Mutational analysis of a minibinder against a Schumannella Novel toxin 15 domain-containing protein

The target was a Novel toxin 15 domain-containing protein from Schumannella, possibly a single domain of it. Its site comprised a helix face, a neighbouring strand and the flanking loops.

Target sequence: MLHSSATAAPVKRLVADTGSETVRRAPHFDVQFKLGKGHDQIEFERQLAGQQAGMNELSIHDFLTNRDGYLARGGRDPAGDIAQEAARKEALIAKTEELRVGGLSRAEAKAQAEEWMTTQAALHNPDQIAGGFADRITDMGDRNINSSIGSQWRTRIGVLDDHIRTFAEGLSEAERKAIRMNVSLLP

Starting binder, 69 residues: MKELKDMTKEELIDLLYEIGNGTFAAYLEYFIKEIRDPDGLTDEEKEAYEKLQKEYSEYMAEVNAVLGQ

Computed backbone of the complex, before any changes:
């Protein structure tokens, strides 16, 4: 069976009303992470998936702009601390209410929510070192796993950064703003 | 020069990156050409592109093997 397409030439123009499937992406790049000793694998995979999703929403332009800012400061934007504190307060209130509705007294619910909060970090997705916006907090998660992933970025981000910068050198400014990251963060 | 067994993970990653950098640059020339014009590569160019893609993927698999240790 041969493909006969004699009349298919201008079909593109006849069907041009939706283009949501045409998001262009950078060359695919895998970043391997390591599960820390004693860390819960399900939570580790969940946090990596969150950073992956957040990173893949970034344009090349935004990733590089945020990376340049991080490098120029020599670290995190301290405005991120304000965003994280706000997120922690909201999460504490929500957790307390969840526990109270679940049957605990107000005092018991607050005490248990506060204990839970000692194990949690407000998650940048992705981390600022990895090109994340300082004010984008998307979830709470295990604090030790979050710290481990953040620490592992130090040896991994340089190769990714160089990969994206080399790609961006071949692009117009308009292309950098339209094309998104394309990473897999592997557990 | 250090022996491989004495290198940190960071040093091994840097070494692997240096080895793969030329392959990546060549791969990008085809990648960008194709992203701008999906039908723009000749059969010869597609063959070269596939070879470079394979070489780059093998390099990245080695990088990831080191990182996963």
């Amino acid at each position: 069976m041969l493909h006969s397409s004699a009349t298919a030439a201008p079909v593109k123009r006849l069907v041009a009303d939706t283009g949501s499937e045409t998001v262009r992406r950078a060359p695919h790049f895998d970043v391997q992470f390591k599960l820390g000793k004693g860390h819960d694998q399900i939570e580790f995979e969940r946090q990596l998936a969150g950073q992956q999703a957040g990173m893949n929403e970034l344009s090349i332009h935004d990733f590089l702009t945020n990376r340049d800012g991080y490098l120029a400061r020599g670290g995190r934007d301290p405005a991120g601390d304000i965003a994280q504190e706000a997120a922690r307060k909201e999460a504490l209130i929500a957790k307390t209410e969840e526990l109270r509705v679940g049957g605990l007294s107000r005092a018991e619910a607050k005490a248990q929510a506060e204990e839970w909060m000692t194990t949690q970090a407000a998650l940048h997705n992705p981390d600022q070192i990895a090109g994340g916006f300082a004010d984008r907090i998307t979830d709470m998660g295990d604090r030790n796993i979050n710290s481990s992933i953040g620490s592992q970025w130090r040896t991994r981000i340089g190769v990714l950064d160089d990969h994206i910068r080399t790609f961006a050198e071949g692009l117009s400014e308009a292309e950098r703003k339209a094309i998104r990251m394309n990473v897999s963060l592997l557990p | 020069m250090k022996e491989l067994k004495d290198m940190t993970k960071e040093e091994l990653i840097d070494l692997l990156y240096e080895i793969g950098n030329g392959t990546f640059a060549a791969y990008l020339e085809y990648f960008i050409k194709e992203i701008r014009d999906p039908d723009g590569l000749t059969d010869e160019e597609k063959e070269a592109y596939e070879k470079l893609q394979k070489e780059y993927s093998e390099y990245m698999a080695e990088v990831n093997a080191v990182l996963g240790q």

In the starting model, the binder's first helix laid F24, L28, F31 and I32 across target P27, H163, T166, F167 and L171, while binder R36 paired with target E175. The second helix ran past target H163 and along the strand from F29 to Q32, ending near target R156 and K34. All structures and binding outcomes were computational predictions, untested by experiment. Each trial was compared with the parent, the best design up to that point.

Trial 1 introduced Y17->M, F31->M, I35->K and G68->S, and the variant was predicted to bind far worse. It could not be placed reliably on the target. In the parent, F31 lay against target A26, P27 and F167, Y17 against D162, and I35 against R24. Losing the aromatic rings, or setting a lysine beside an arginine, may have been responsible.

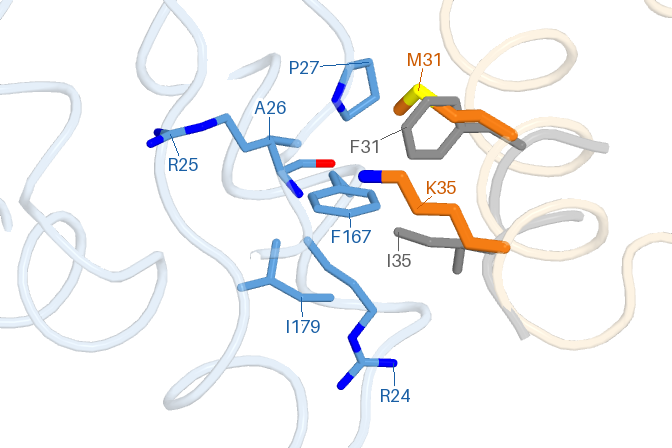
Binder F31->M and I35->K overlaid on the parent's pose near target R24, A26, P27 and F167, with old side chains gray, new ones orange and target residues blue. In every panel, a dashed line is a polar contact in that particular model; the text follows the consensus of the predictions, so the two can differ.

In trial 2, Y56->H, Y59->L and L67->W made the binder stick far more tightly in the prediction. L67 had contacted only target R156. In a shifted pose, W67 kept that packing and backbone hydrogen bond, reached target F29, V31 and V159, and hydrogen-bonded to the T155 backbone. H56 preserved the tyrosine's interactions with target H163, and position 59 remained without a stable contact. The indole, a broad nonpolar ring system with its own hydrogen-bond donor, was the likeliest contributor, although it was not tested alone. This variant became the parent.

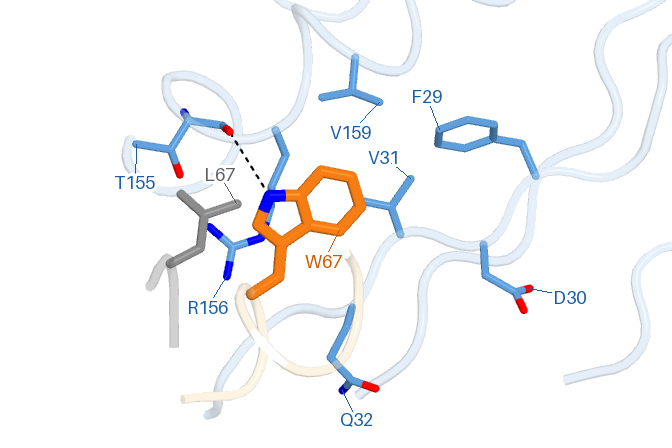
Binder L67->W among target F29, V31, T155, R156 and V159.

Trial 3 examined I32->T, R36->H and P38->D, and the prediction was greatly reduced binding, with no dependable model of the complex. I32 had rested on target F167, G170 and L171, while R36 formed a salt bridge with E175 and a hydrogen bond to the G170 backbone. Threonine probably suited that nonpolar patch poorly, and histidine lacks arginine's reach and persistent charge.

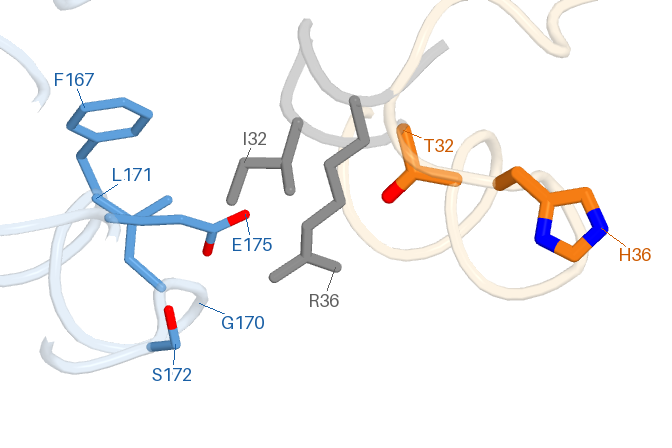
Binder R36->H and I32->T overlaid on the parent's pose near target F167, G170, L171 and E175.

As far as predicted binding went, Y17->N, R36->W, K46->M and G68->S in trial 4 were strongly detrimental. The binder's position became uncertain. Tryptophan could not replace the charge pairing with target E175, and asparagine offered less surface than Y17 had laid on target V159, D162 and H163. Binder K46 and G68 had made little or no contact, so they seemed less likely causes.

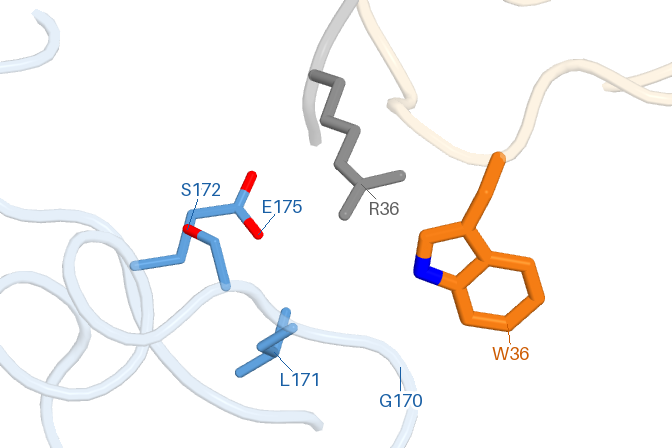
Binder R36->W overlaid on the parent's pose beside target G170 and E175.

With F24->P, F31->M and M60->Y, the trial 5 variant was expected to bind far worse, and no convincing complex emerged. F24 had met target H163 and T166 from within the first helix, which proline would tend to distort. The ring of F31 was again removed, and tyrosine may have fitted poorly where the flexible M60 had touched target F29 and H163.

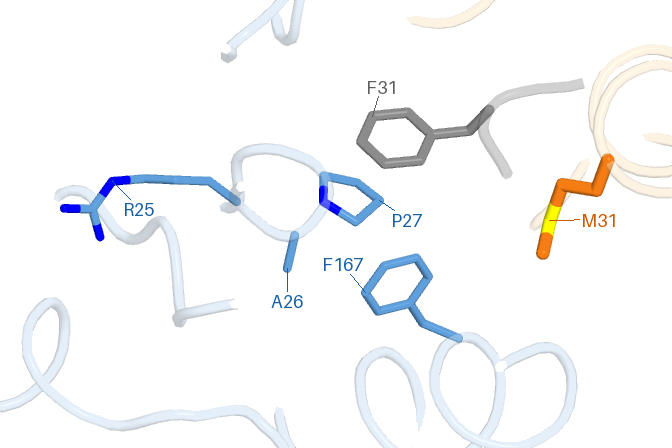
Binder F31->M overlaid on the parent's pose near target A26, P27 and F167.

In trial 6, E10->R, L28->A, F31->T and Q69->H gave a binder predicted to stick less tightly. A28 kept target F167 but lost T166, T31 kept P27 and F167 but lost A26, and H69 gave up the backbone hydrogen bond to target K34. The pose shifted, and although binder F24 and Y27 gained contacts, W67 lost its hydrogen bonds. Smaller side chains on the first helix may have let the binder settle differently, at the expense of its C-terminal end.

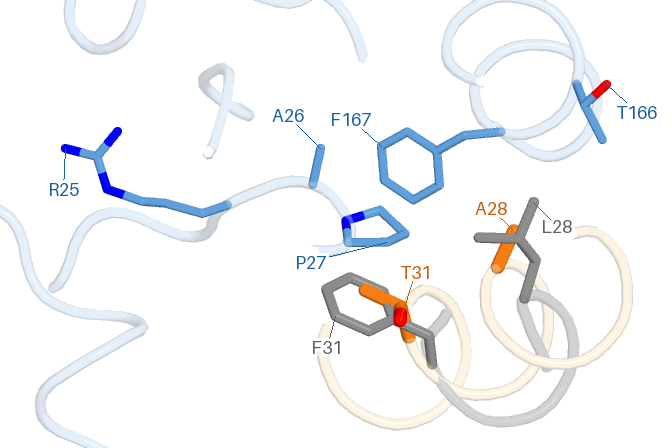
Binder F31->T and L28->A beside target A26, P27, T166 and F167.

For F24->M, H56->P and N64->D in trial 7, the predicted result was a large reduction in binding. No reliable pose was found. N64 had hydrogen-bonded to the backbone of target D30 and Q32, whereas aspartate lacks the amide donor and would bring negative charge close to D30. Proline would also remove the hydrogen bond from H56 to target H163 and probably disturb the second helix.

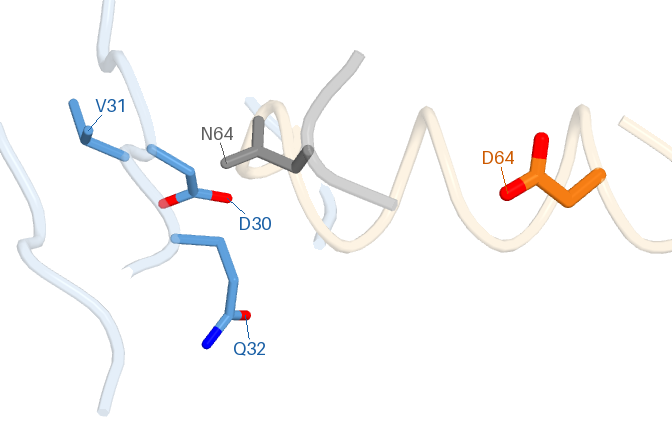
Binder N64->D overlaid on the parent's pose along target D30, V31 and Q32.

Trial 8 combined L28->G, K46->Q and S57->D, which were highly detrimental to computed binding and left the pose unresolved. Of the replaced residues, only L28 had consistently touched the target, at T166 and F167. Glycine removes that packing and favors helices poorly, making it the most plausible cause.

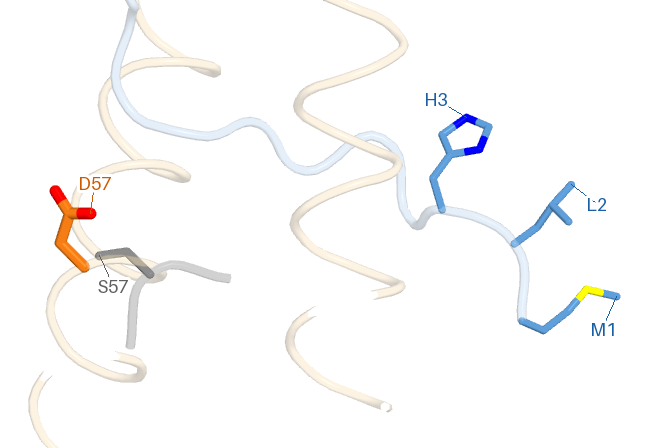
Binder S57->D with target M1, L2 and H3.

Trial 9 introduced F24->M, I35->L and S57->A, and the variant was predicted to bind about as well as the parent. M24 retained the packing on target H163 and T166, suggesting that a ring was not essential there. L35 kept target R24 but not I179, and position 57 formed no lasting contact. Elsewhere, binder L28 gained target P27 while binder Y17 lost H163. The mutations were not carried forward.

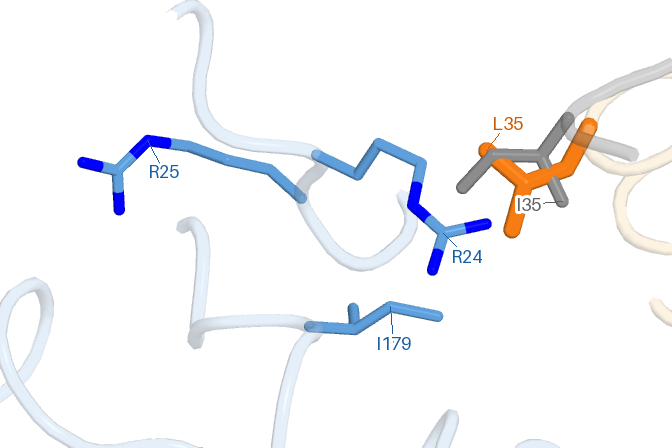
Binder I35->L near target R24, R25 and I179.

In trial 10, Y17->K, I35->V, Q53->K and W67->L made the modelled binder stick far less tightly. L67 held only target R156, giving up F29, V31, V159 and the hydrogen bond to T155. K17 formed a salt bridge with target D162 but lost the tyrosine's packing on V159 and H163, and V35 no longer reached target I179. The new charge pair apparently could not repay the lost packing.

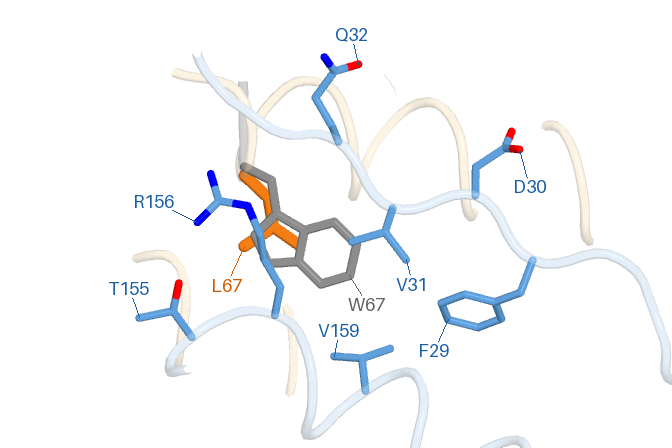
Binder W67->L among target F29, V31, T155, R156 and V159.

Trial 11 examined L28->I, I35->L, L59->Y and Q69->A, and the prediction was enhanced binding. Where L59 had lacked a stable contact, Y59 lay against target H163 and hydrogen-bonded to it, while binder H56 lost its own bond to that residue. I28 and L35 kept their predecessors' contacts, and A69 still bonded to target K34 through its backbone. Binder F24 also gained target P27 and F29. The tyrosine and the wider F24 packing were plausible contributors, but no mutation was isolated. This variant became the parent.

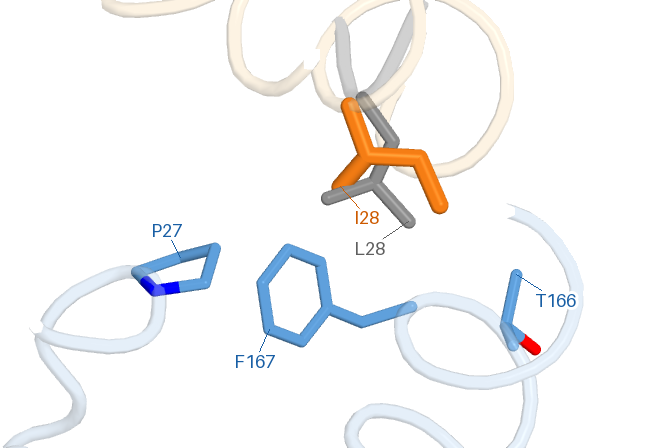
Binder L28->I beside target P27, T166 and F167.

In terms of predicted binding, L35->Q, N64->S and W67->Q in trial 12 were strongly detrimental. Q35 traded packing on target R24 and I179 for hydrogen bonds to R24 and the R25 backbone. Q67 kept target R156 and bonded to the Q32 backbone but lost V31, T155 and V159, while the short S64 only grazed the strand. New polar contacts again seemed a poor exchange for nonpolar packing.

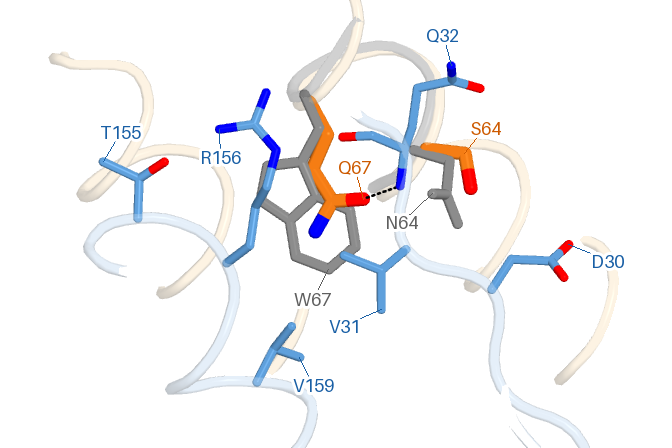
Binder W67->Q and N64->S near target D30, V31, Q32, R156 and V159.

With I13->H, F31->M, I32->V and Y59->L, the trial 13 variant was predicted to bind far worse and had no trustworthy pose. F31 and I32 had both touched target F167, so reducing them together may have loosened that patch. Leucine could not reproduce the hydrogen bond from Y59 to target H163, though an earlier parent had tolerated it. I13 had only brushed target V159.

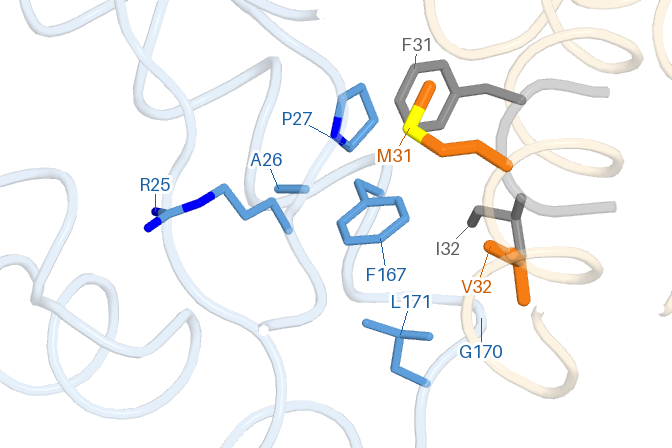
Binder F31->M and I32->V near target P27, F167, G170 and L171.

In trial 14, E10->Q, Y17->W, Y27->M and R36->F were expected to make the binder stick far less tightly. Its placement could not be established. Phenylalanine could supply neither of the polar interactions that R36 had made with target G170 and E175. The packing of Y17 on target D162 and H163, and of Y27 on target P27, may also have suffered.

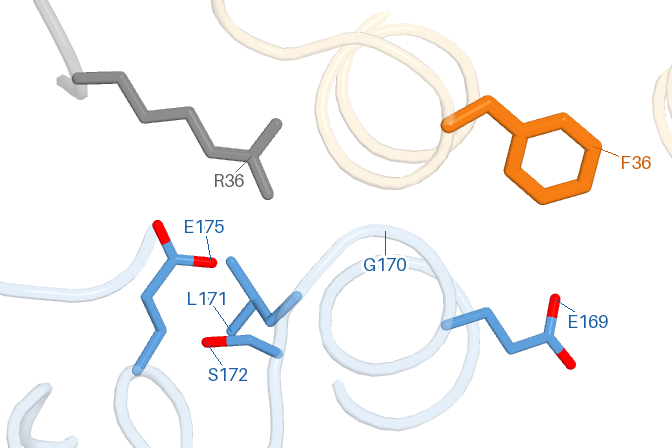
Binder R36->F overlaid on the parent's pose near target G170, L171 and E175.

For L35->V, H56->Y, W67->L and A69->Q in trial 15, the prediction was sharply reduced binding, without a well-defined complex. Shortening W67 and L35 probably cost packing on target V31, V159 and I179, as in trial 10. However, Y56, L67 and Q69 had all been present in the starting design, so the contacts did not fully explain the loss of the pose.

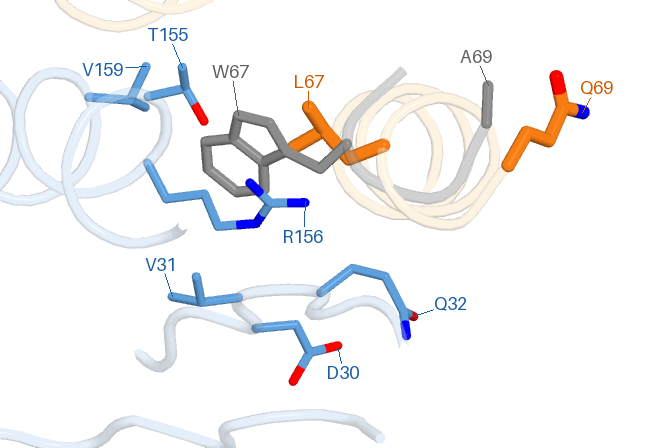
Binder W67->L and A69->Q near target V31, Q32, T155, R156 and V159.

Trial 16 combined I28->V, I32->L, R36->N and N64->Y, which were highly detrimental to predicted binding. No credible arrangement was obtained. Asparagine at position 36 could not form the salt bridge to target E175, and tyrosine was probably too bulky to mimic N64 against the backbone of target D30 and Q32. The milder changes beside target F167 could not be judged separately.

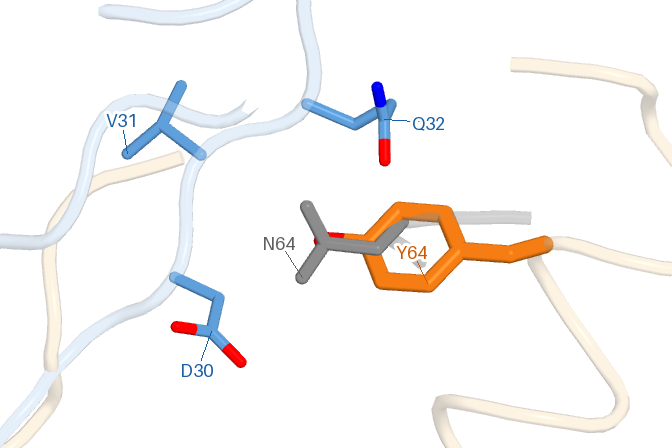
Binder N64->Y overlaid on the parent's pose along target D30, V31 and Q32.

The best design was that of trial 11, predicted to bind far better than the start. It carried L28->I, I35->L, Y56->H, L67->W and Q69->A, with position 59 restored to its original tyrosine.

Final binder sequence: MKELKDMTKEELIDLLYEIGNGTFAAYIEYFIKELRDPDGLTDEEKEAYEKLQKEHSEYMAEVNAVWGA

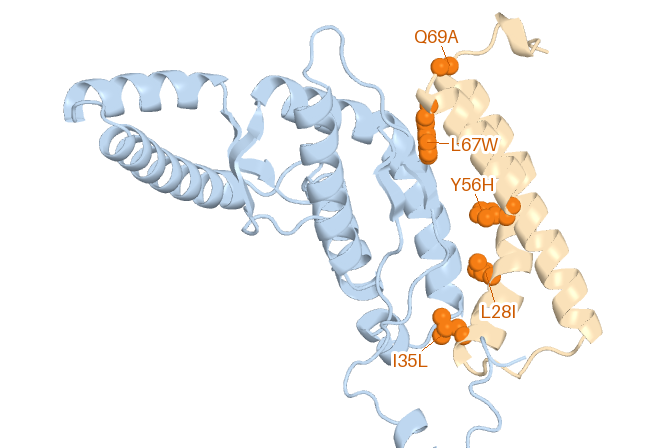
The final complex, with the target pale blue, the binder pale orange and side chains that differ from the start as orange spheres.

Overall, the predictions favored a nonpolar face on the binder's first helix, with phenylalanine or methionine at 24, leucine or isoleucine at 28 and 35, phenylalanine at 31 and isoleucine at 32. These covered the target surface around P27, T166, F167, L171 and I179, flanked by binder Y17 on target D162 and H163 and by binder R36 paired with target E175. On the second helix, the predictions favored tryptophan at 67 between the target's strand and helix, asparagine at 64 to hydrogen-bond to the strand backbone, and a hydrogen-bonding ring beside target H163, supplied in the best design by Y59. They disfavored shrinking the nonpolar residues or making them polar, replacing R36 or N64, and placing proline or glycine within the helical interface. Because mutations were always made in groups, each of these preferences remained an inference.